Researcher: The target is phosphoribosylglycinamide formyltransferase 1 from Aspergillus.

Target sequence: MDAPIRLTVLISGNGSNLQTVIDQTAAGELSVNIVRVLSNRKDAFGLERARRADIPIHYHNLVRYKKQHPATPEGIQAAREEYDAELARLVLADSPEMVACLGFMHVLSPRFLEPLERAKVKIINLHPALPGAFNGAVCSLSSPCCILPDYVY

Starting binder sequence: SSMSLEERLFEAKVEIVYILVKKEMKKKGKDFISYRELKKILKKYNIEFDSEQFLIATIKVLMRLYQ

Here is the predicted structure of the unmutated complex.
Amino acid sequence: MDAPIRLTVLISGNGSNLQTVIDQTAAGELSVNIVRVLSNRKDAFGLERARRADIPIHYHNLVRYKKQHPATPEGIQAAREEYDAELARLVLADSPEMVACLGFMHVLSPRFLEPLERAKVKIINLHPALPGAFNGAVCSLSSPCCILPDYVY
Amino acid sequence: SSMSLEERLFEAKVEIVYILVKKEMKKKGKDFISYRELKKILKKYNIEFDSEQFLIATIKVLMRLYQ
Repeated sequence: MDAPIRLTVLISGNGSNLQTVIDQTAAGELSVNIVRVLSNRKDAFGLERARRADIPIHYHNLVRYKKQHPATPEGIQAAREEYDAELARLVLADSPEMVACLGFMHVLSPRFLEPLERAKVKIINLHPALPGAFNGAVCSLSSPCCILPDYVY
Repeated sequence: SSMSLEERLFEAKVEIVYILVKKEMKKKGKDFISYRELKKILKKYNIEFDSEQFLIATIKVLMRLYQ
């Protein structure tokens, strides 16, 4: 594999880990091409880090989906599923080979994970999900797609 | 540019971790490794990284596993 790995990065905050990846890529220590940075939060400083590095960015707004559903457990779940399905489409549009969750605090559902698994896109989660929500469920048990996170931060 | 001693030591640690992770995956009959399992391997073999090194080492190991 001679070309850099096409990498999409998901963030929610400061993006210090994203900055480390940007810096190591520029130094030639990491053979990736960061094709886009996506955030679930508009005010994530990591978006500014990406902009400064001339990396395309996108903010994917969850509030819009929640407003379209009843404020019930079922409505909240439906909103998250629609959000995740669209997030998968947005990510896959860039033809990434790998997705890295670097401080991405949104807990991803099968509506995101399954389309990426079908497309053979590998997922790394270096900011583990909240305890009990997805105990290592970022990837399905049948998917060779990621290091499953634990609760270290 | 040439690699410093520190960089060569880091790359050697990355290679060792890759080998140990592959061995553990084969032993358990699976094609993935959890973050917790990775941390256990590092502790068992007394392999230390600072936080930025750990981030990059983990990404490098995963890139090799998934290629």

Modeller: Every structure and binding effect discussed here is predicted, not measured.

Researcher: Leu62, in the binder's third helix, rests against the target's Ile124 and Ile147. True or false: Leu62 to Val strengthens binding.

Modeller: True, predicted binding improves greatly, and this variant becomes the baseline. Val62 keeps the target's Ile124 and trades Ile147 for Met98, while binder Tyr66 gains a hydrogen bond to target Glu97. The shorter side chain may let the helix settle better against these hydrophobic strand residues.

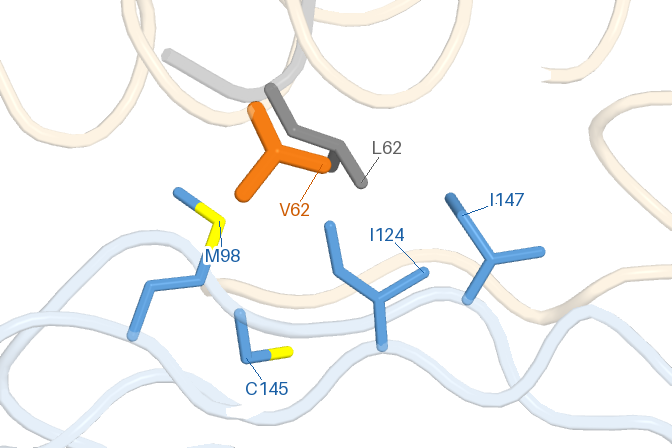
Leu62 to Val near target Met98, Ile124 and Ile147, with the old side chain gray, the new one orange and target residues blue. Only one of the repeated predictions is pictured each time, with dashes for its possible hydrogen bonds; the text goes by what most predictions agree on, which may be fewer bonds.

Researcher: Binder Glu11 lies near the target's like-charged Glu29, and Ile56 touches its Thr20, Gln24 and Leu30. Does Glu11 to Val with Ile56 to Phe weaken or strengthen binding?

Modeller: It weakens predicted binding severely, leaving no reliable bound arrangement. A phenyl ring may be too bulky against the target's helix, but either substitution could be responsible.

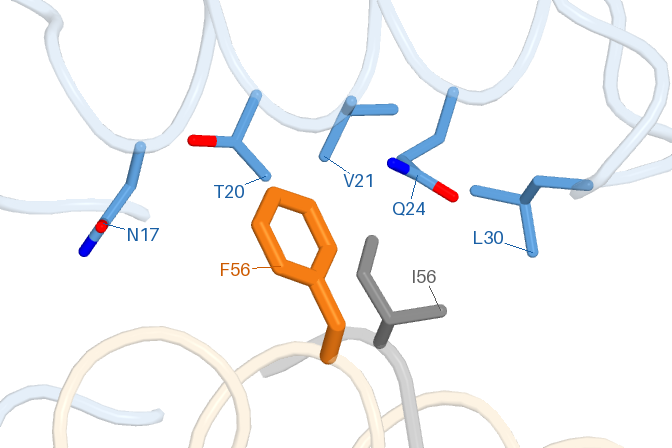
Ile56 to Phe, overlaid on the baseline pose, near target Thr20, Gln24 and Leu30.

Researcher: I need a binder at least as good as the baseline. Does Glu11 to His, removing that negative charge near target Glu29, clear the bar?

Modeller: No, it falls short in the prediction. His11 finds no lasting partner. Binder Lys60 gains a salt bridge to target Glu29, but Tyr66 loses its hydrogen bond to target Glu97. Relieving an apparent repulsion is evidently not enough here.

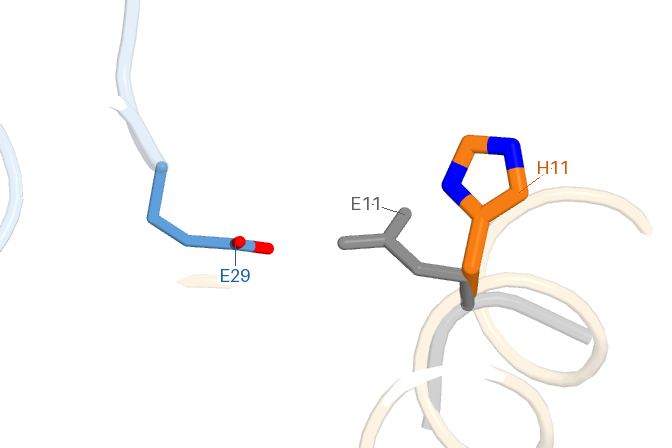
Glu11 to His near target Glu29.

Researcher: Leu55, in the binder's third helix, contacts target Asn17, Thr20 and Leu126. Does Leu55 to Pro compromise binding relative to the baseline?

Modeller: Yes, it is predicted to compromise it badly, and no dependable pose emerges. Proline lacks the backbone NH that a helix needs, so it probably distorts a segment that supplies much of the interface.

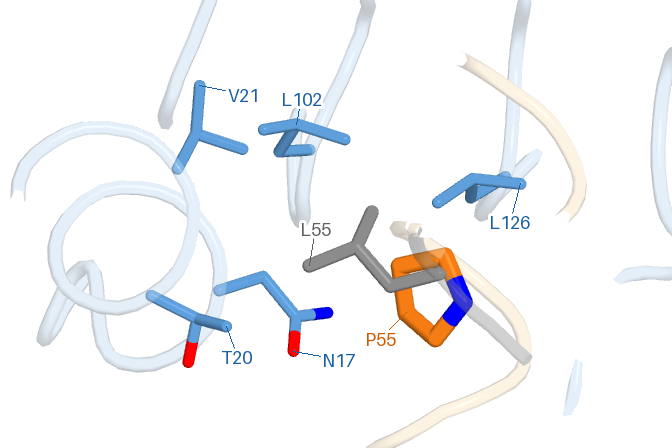
Leu55 to Pro near target Asn17, Thr20 and Leu126.

Researcher: The binder's loop residue Asp31 touches target Ser143. Its Tyr66 lies against target Ile5, Glu97 and Lys122, hydrogen-bonding to Glu97. Tell me if Asp31 to Ser with Tyr66 to Asn compromises binding.

Modeller: It doesn't; predicted binding strengthens, and both substitutions enter the baseline. Ser31 has no consistent contact, while Asn66 hydrogen-bonds to target Lys122. Binder Glu11 also no longer sits close to target Glu29. A compact polar group may suit the lysine, though the credit can't be divided between the substitutions.

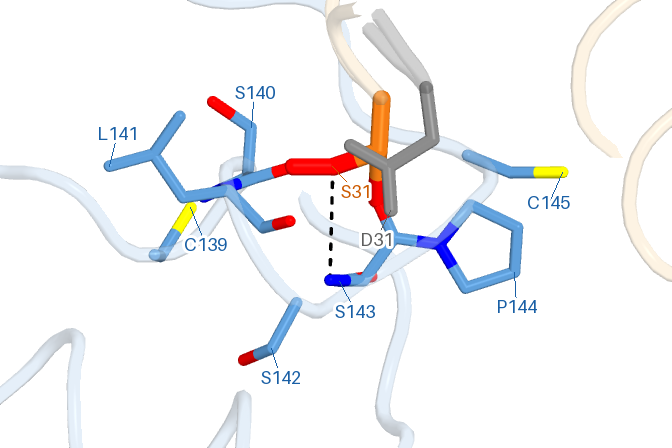
Asp31 to Ser beside target Ser143, Pro144 and Cys145.

Researcher: Binder Leu55 now touches target Asn17, Thr20 and Val21. Lys60 leans on target Leu30 and hydrogen-bonds to the backbone of Glu29. Should Leu55 to Phe with Lys60 to Met go into the affinity-maturation round?

Modeller: No; the pair is predicted to undermine binding heavily, with no convincing placement on the target. Phenylalanine may crowd the target's helix, and methionine cannot donate lysine's side-chain hydrogen bond. Either could account for the loss.

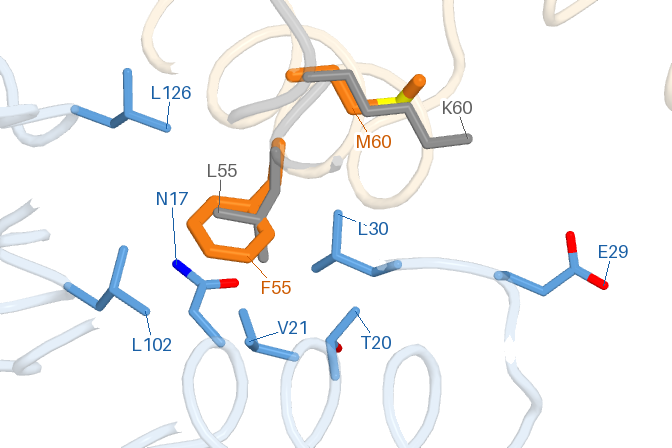
Leu55 to Phe and Lys60 to Met, overlaid on the baseline pose, near target Asn17, Thr20, Glu29 and Leu30.

Researcher: Binder Lys60 has those contacts with target Glu29 and Leu30, whereas Leu65 has no regular partner. True or false: Lys60 to Asn with Leu65 to Phe strengthens binding.

Modeller: False; computed binding gets much weaker. The binder adopts a different pose, in which neither new residue holds a contact. Asparagine may be too short to replace lysine's link to the target backbone, although Phe65 could also contribute.

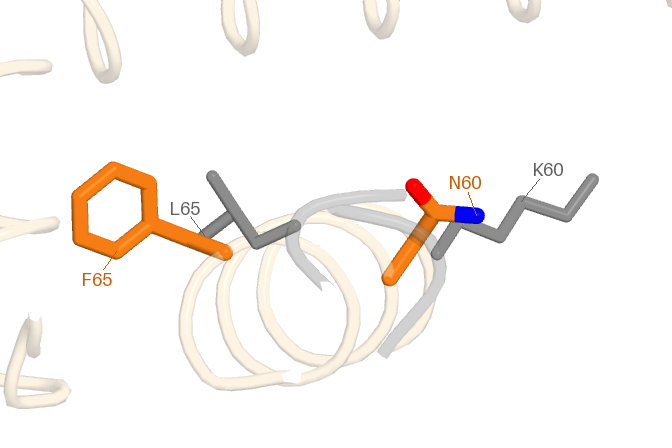
Lys60 to Asn and Leu65 to Phe, with the old binder overlaid on the new pose and no target residue near enough to draw.

Researcher: Phe32, in the binder's loop, rests on target Leu148. Does Phe32 to Leu weaken or strengthen binding?

Modeller: It weakens it, according to the prediction. Leu32 keeps no stable contact with the target. A broad aromatic ring seems to cover this stretch of target loop in a way that leucine cannot.

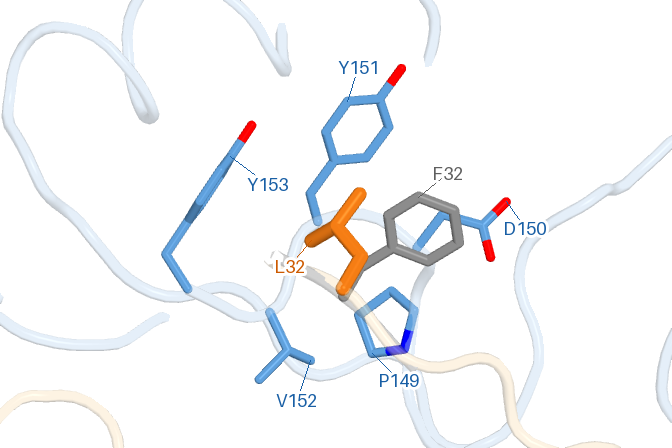
Phe32 to Leu, with the old binder overlaid on the new pose, near target Pro149, Asp150 and Tyr151.

Researcher: Binder Ile33 touches target Ile147 and pairs backbone to backbone with Leu148, while Leu55 sits against target Asn17, Thr20 and Val21. Does Ile33 to Tyr with Leu55 to Lys at least match the baseline?

Modeller: No, it is predicted to fall far short, and the complex has no trustworthy pose. Tyrosine could disturb the backbone pairing, and lysine brings a long, charged side chain to a partly hydrophobic patch. Their effects can't be separated.

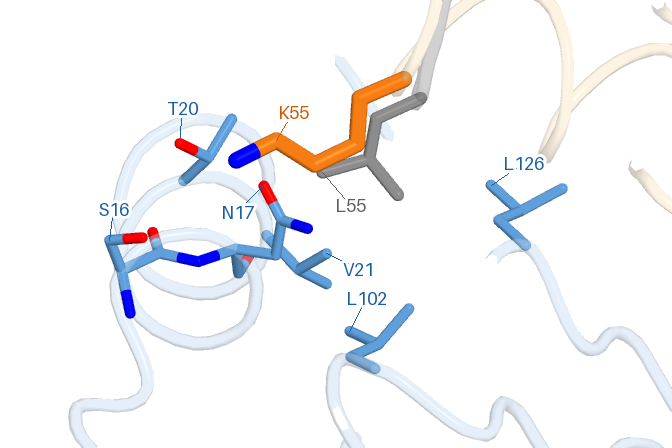
Leu55 to Lys, overlaid on the baseline pose, near target Asn17, Thr20 and Val21.

Researcher: Does Ile33 to Arg alone, at that same contact with target Ile147 and Leu148, compromise binding?

Modeller: Yes, drastically in the model, which again finds no secure binding mode. Isoleucine's branched, hydrophobic side chain favors an extended backbone and suits the target's Ile147. Arginine, like tyrosine, is larger and more polar, and probably fits this pairing poorly.

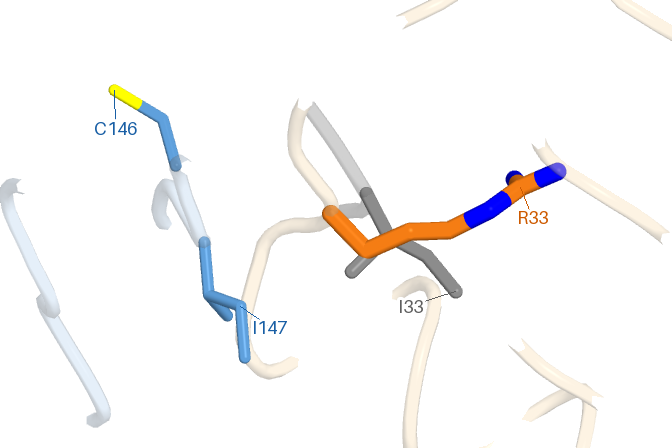
Ile33 to Arg, overlaid on the baseline pose, near target Cys146 and Ile147.

Researcher: Binder Ser31 has no consistent partner, and Ser34 only grazes target Asp150. Tell me if Ser31 to Asn with Ser34 to Thr compromises binding.

Modeller: No, predicted binding is intact but no better, so the baseline stays. The pose shifts, and Thr34 meets target Asp150. Asn31 touches target Leu141, hydrogen-bonds to the backbone of Ser140, Leu141 and Ser143, and pairs its own backbone with Cys145. Those bonds may only repay the cost of displacing water.

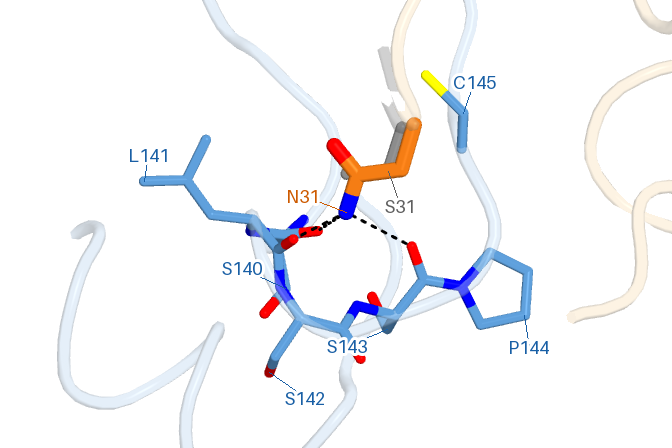
Ser31 to Asn beside target Ser140, Leu141, Ser143 and Cys145.

Researcher: Binder Phe32 contacts target Leu148, and Leu55 contacts target Asn17, Thr20 and Val21. Should Phe32 to Tyr with Leu55 to Thr go into the affinity-maturation round?

Modeller: Yes; the pair is predicted to boost binding, and both join the baseline. Tyr32 lies across target Cys145, Cys146 and Leu148. Thr55 hydrogen-bonds to target Asn17 and touches Leu102, while binder Ile56 reaches target Val21. Keeping a ring at 32 and placing a small hydroxyl-bearing residue at 55 both make chemical sense, but neither is isolated.

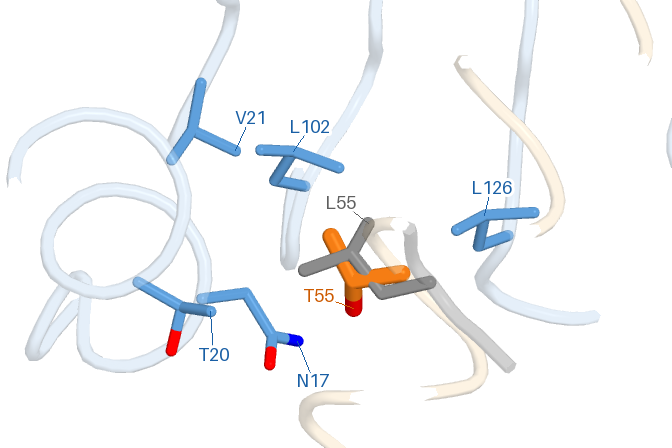
Leu55 to Thr near target Asn17, Val21 and Leu102.

Researcher: Glu15 and Met25, in the binder's first helix, make no lasting target contact. True or false: Glu15 to Gln with Met25 to Leu strengthens binding.

Modeller: False; modelled binding gets far weaker. Neither new residue engages the target, yet binder Ser31 loses a hydrogen bond it has in this baseline to the backbone of target Ser143, and Tyr35 leaves target Leu126. The effect appears indirect, and the contacts don't reveal its cause.

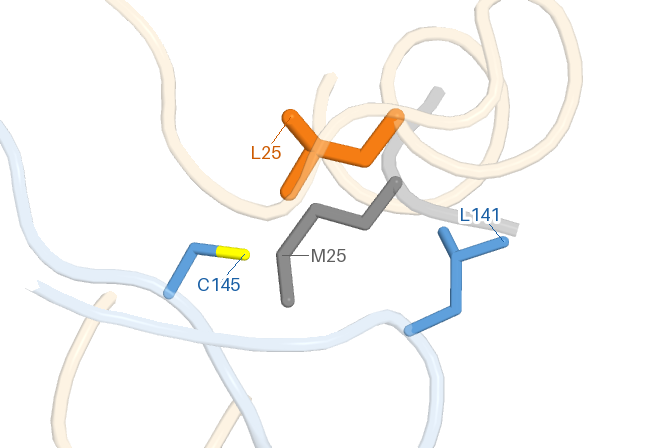
Met25 to Leu near target Leu141 and Cys145.

Researcher: The binder's loop residue Ile47, like Met25, has no regular target partner. Does Met25 to Leu with Ile47 to Val weaken or strengthen binding?

Modeller: Neither; the prediction is steady, and the baseline stands. Both positions remain unengaged. Binder Tyr32 loses its contact with target Leu148, and Ile33 its packing against Ile147, apparently at little cost.

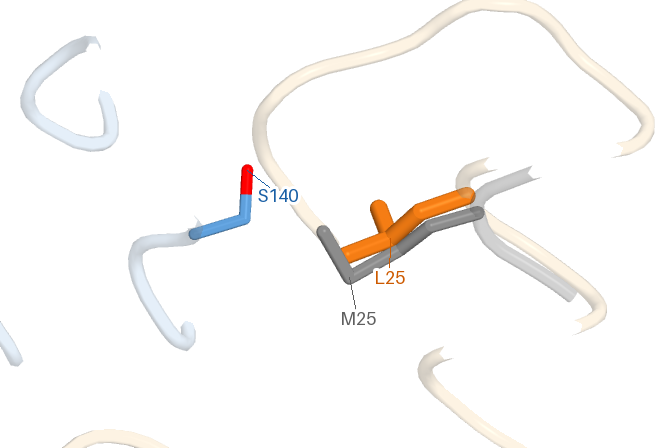
Met25 to Leu near target Ser140.

Researcher: Binder Ser34 now hydrogen-bonds to target Asp150. Does Ser34 to Thr alone give a binder at least as good as the baseline?

Modeller: Yes, it matches it in the prediction, without replacing it. Thr34 merely brushes target Leu148 and Asp150, which suggests that the serine's hydrogen bond contributes little.

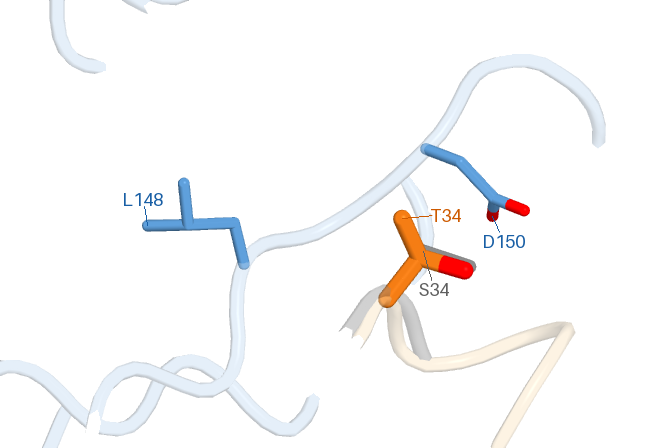
Ser34 to Thr near target Leu148 and Asp150.

Researcher: Thr58, in the binder's third helix, sits against target Leu126 and Ile147. Does Thr58 to Met, together with Ser34 to Thr beside target Asp150, compromise binding?

Modeller: Yes, predicted binding suffers. Thr34 touches Asp150 and Met58 keeps threonine's partners, but binder Ile59 loses target Ile124. Since Ser34 to Thr is neutral alone, methionine is the likely cause, perhaps because its length props the helix away from the target.

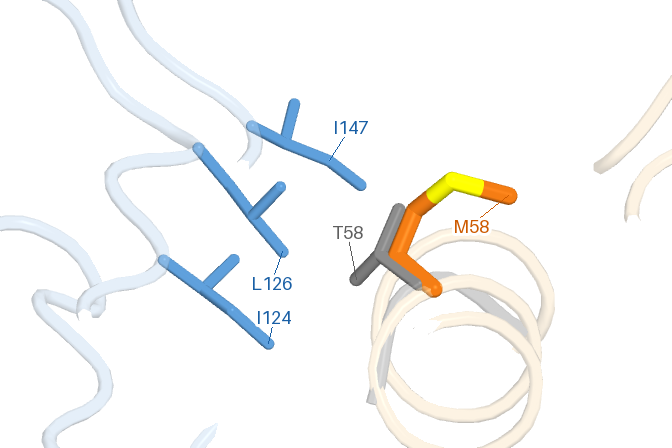
Thr58 to Met near target Ile124, Leu126 and Ile147.

Researcher: Tell me if Met25 to Leu by itself, at a binder position with no persistent contact, compromises binding.

Modeller: No, computed binding is essentially unchanged, and the baseline keeps methionine. Leu25 doesn't engage the target either. That points to Glu15 to Gln, alone or in combination, as the source of the earlier large loss, possibly through the binder's own fold.

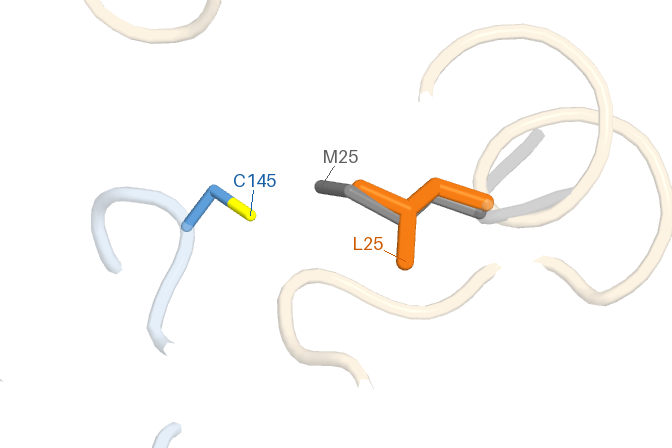
Met25 to Leu near target Cys145.

Researcher: Glu52, in the binder's third helix, touches target Thr20. Should Glu52 to Ser go into the affinity-maturation round?

Modeller: It's optional; predicted binding seems unaffected, so Glu52 stays. Ser52 still touches Thr20, and binder Ser51 gains a hydrogen bond to target Asn17. Neither glutamate's length nor its charge appears necessary here.

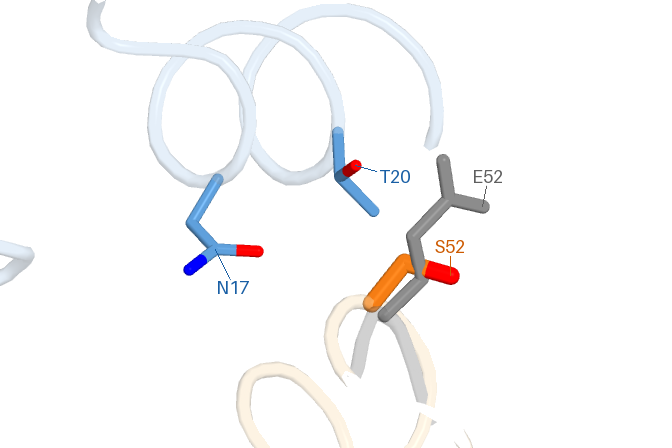
Glu52 to Ser near target Asn17 and Thr20.

Researcher: Which design is best overall?

Modeller: The one carrying Asp31 to Ser, Phe32 to Tyr, Leu55 to Thr, Leu62 to Val and Tyr66 to Asn. It is predicted to bind far better than the starting design, with a confidently modelled interface.

Its sequence is: SSMSLEERLFEAKVEIVYILVKKEMKKKGKSYISYRELKKILKKYNIEFDSEQFTIATIKVVMRLNQ

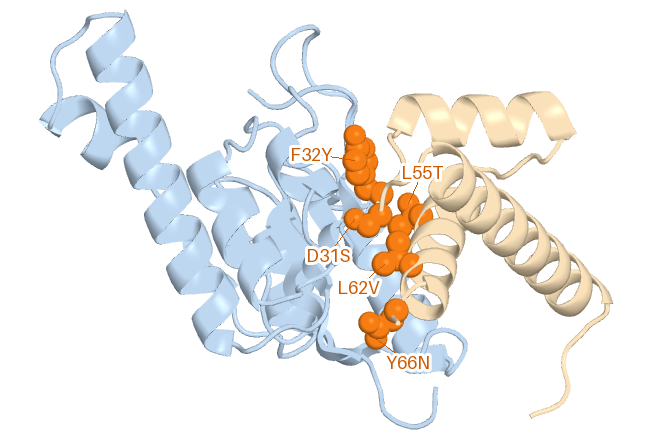
The whole final complex, with the target pale blue, the binder pale orange and the side chains that differ from the start as orange spheres.

Researcher: What does this target want from a binder?

Modeller: The predictions favor a closely fitting helix and an extended loop. In the binder's third helix, they favor compact side chains: Val62 against target Met98 and Ile124, Thr58 against Leu126 and Ile147, and Thr55 bonding to Asn17. Ile56 and Ile59 add hydrophobic packing around target Leu30. Lys60 reaches the backbone of target Glu29, and Asn66, just past the helix, bonds to Lys122.

The binder's loop runs along the target from Ser143 to Asp150, with backbone hydrogen bonds from Ser31, Ile33 and the adjoining Tyr35, and a salt bridge from Arg36 to target Asp150. Here the predictions favor an aromatic ring at 32 and a branched hydrophobic residue at 33. Binder positions 25, 34, 47 and 52 tolerate the substitutions tried.

They disfavor proline at 55, leucine at 32 and arginine at 33. Larger residues at 55, 56 or 58, and replacing Lys60, also look risky, though that evidence comes from paired substitutions. Glu11 and Glu15 seem worth keeping despite having no direct partner, and extra hydrogen bonds alone don't guarantee better predicted binding.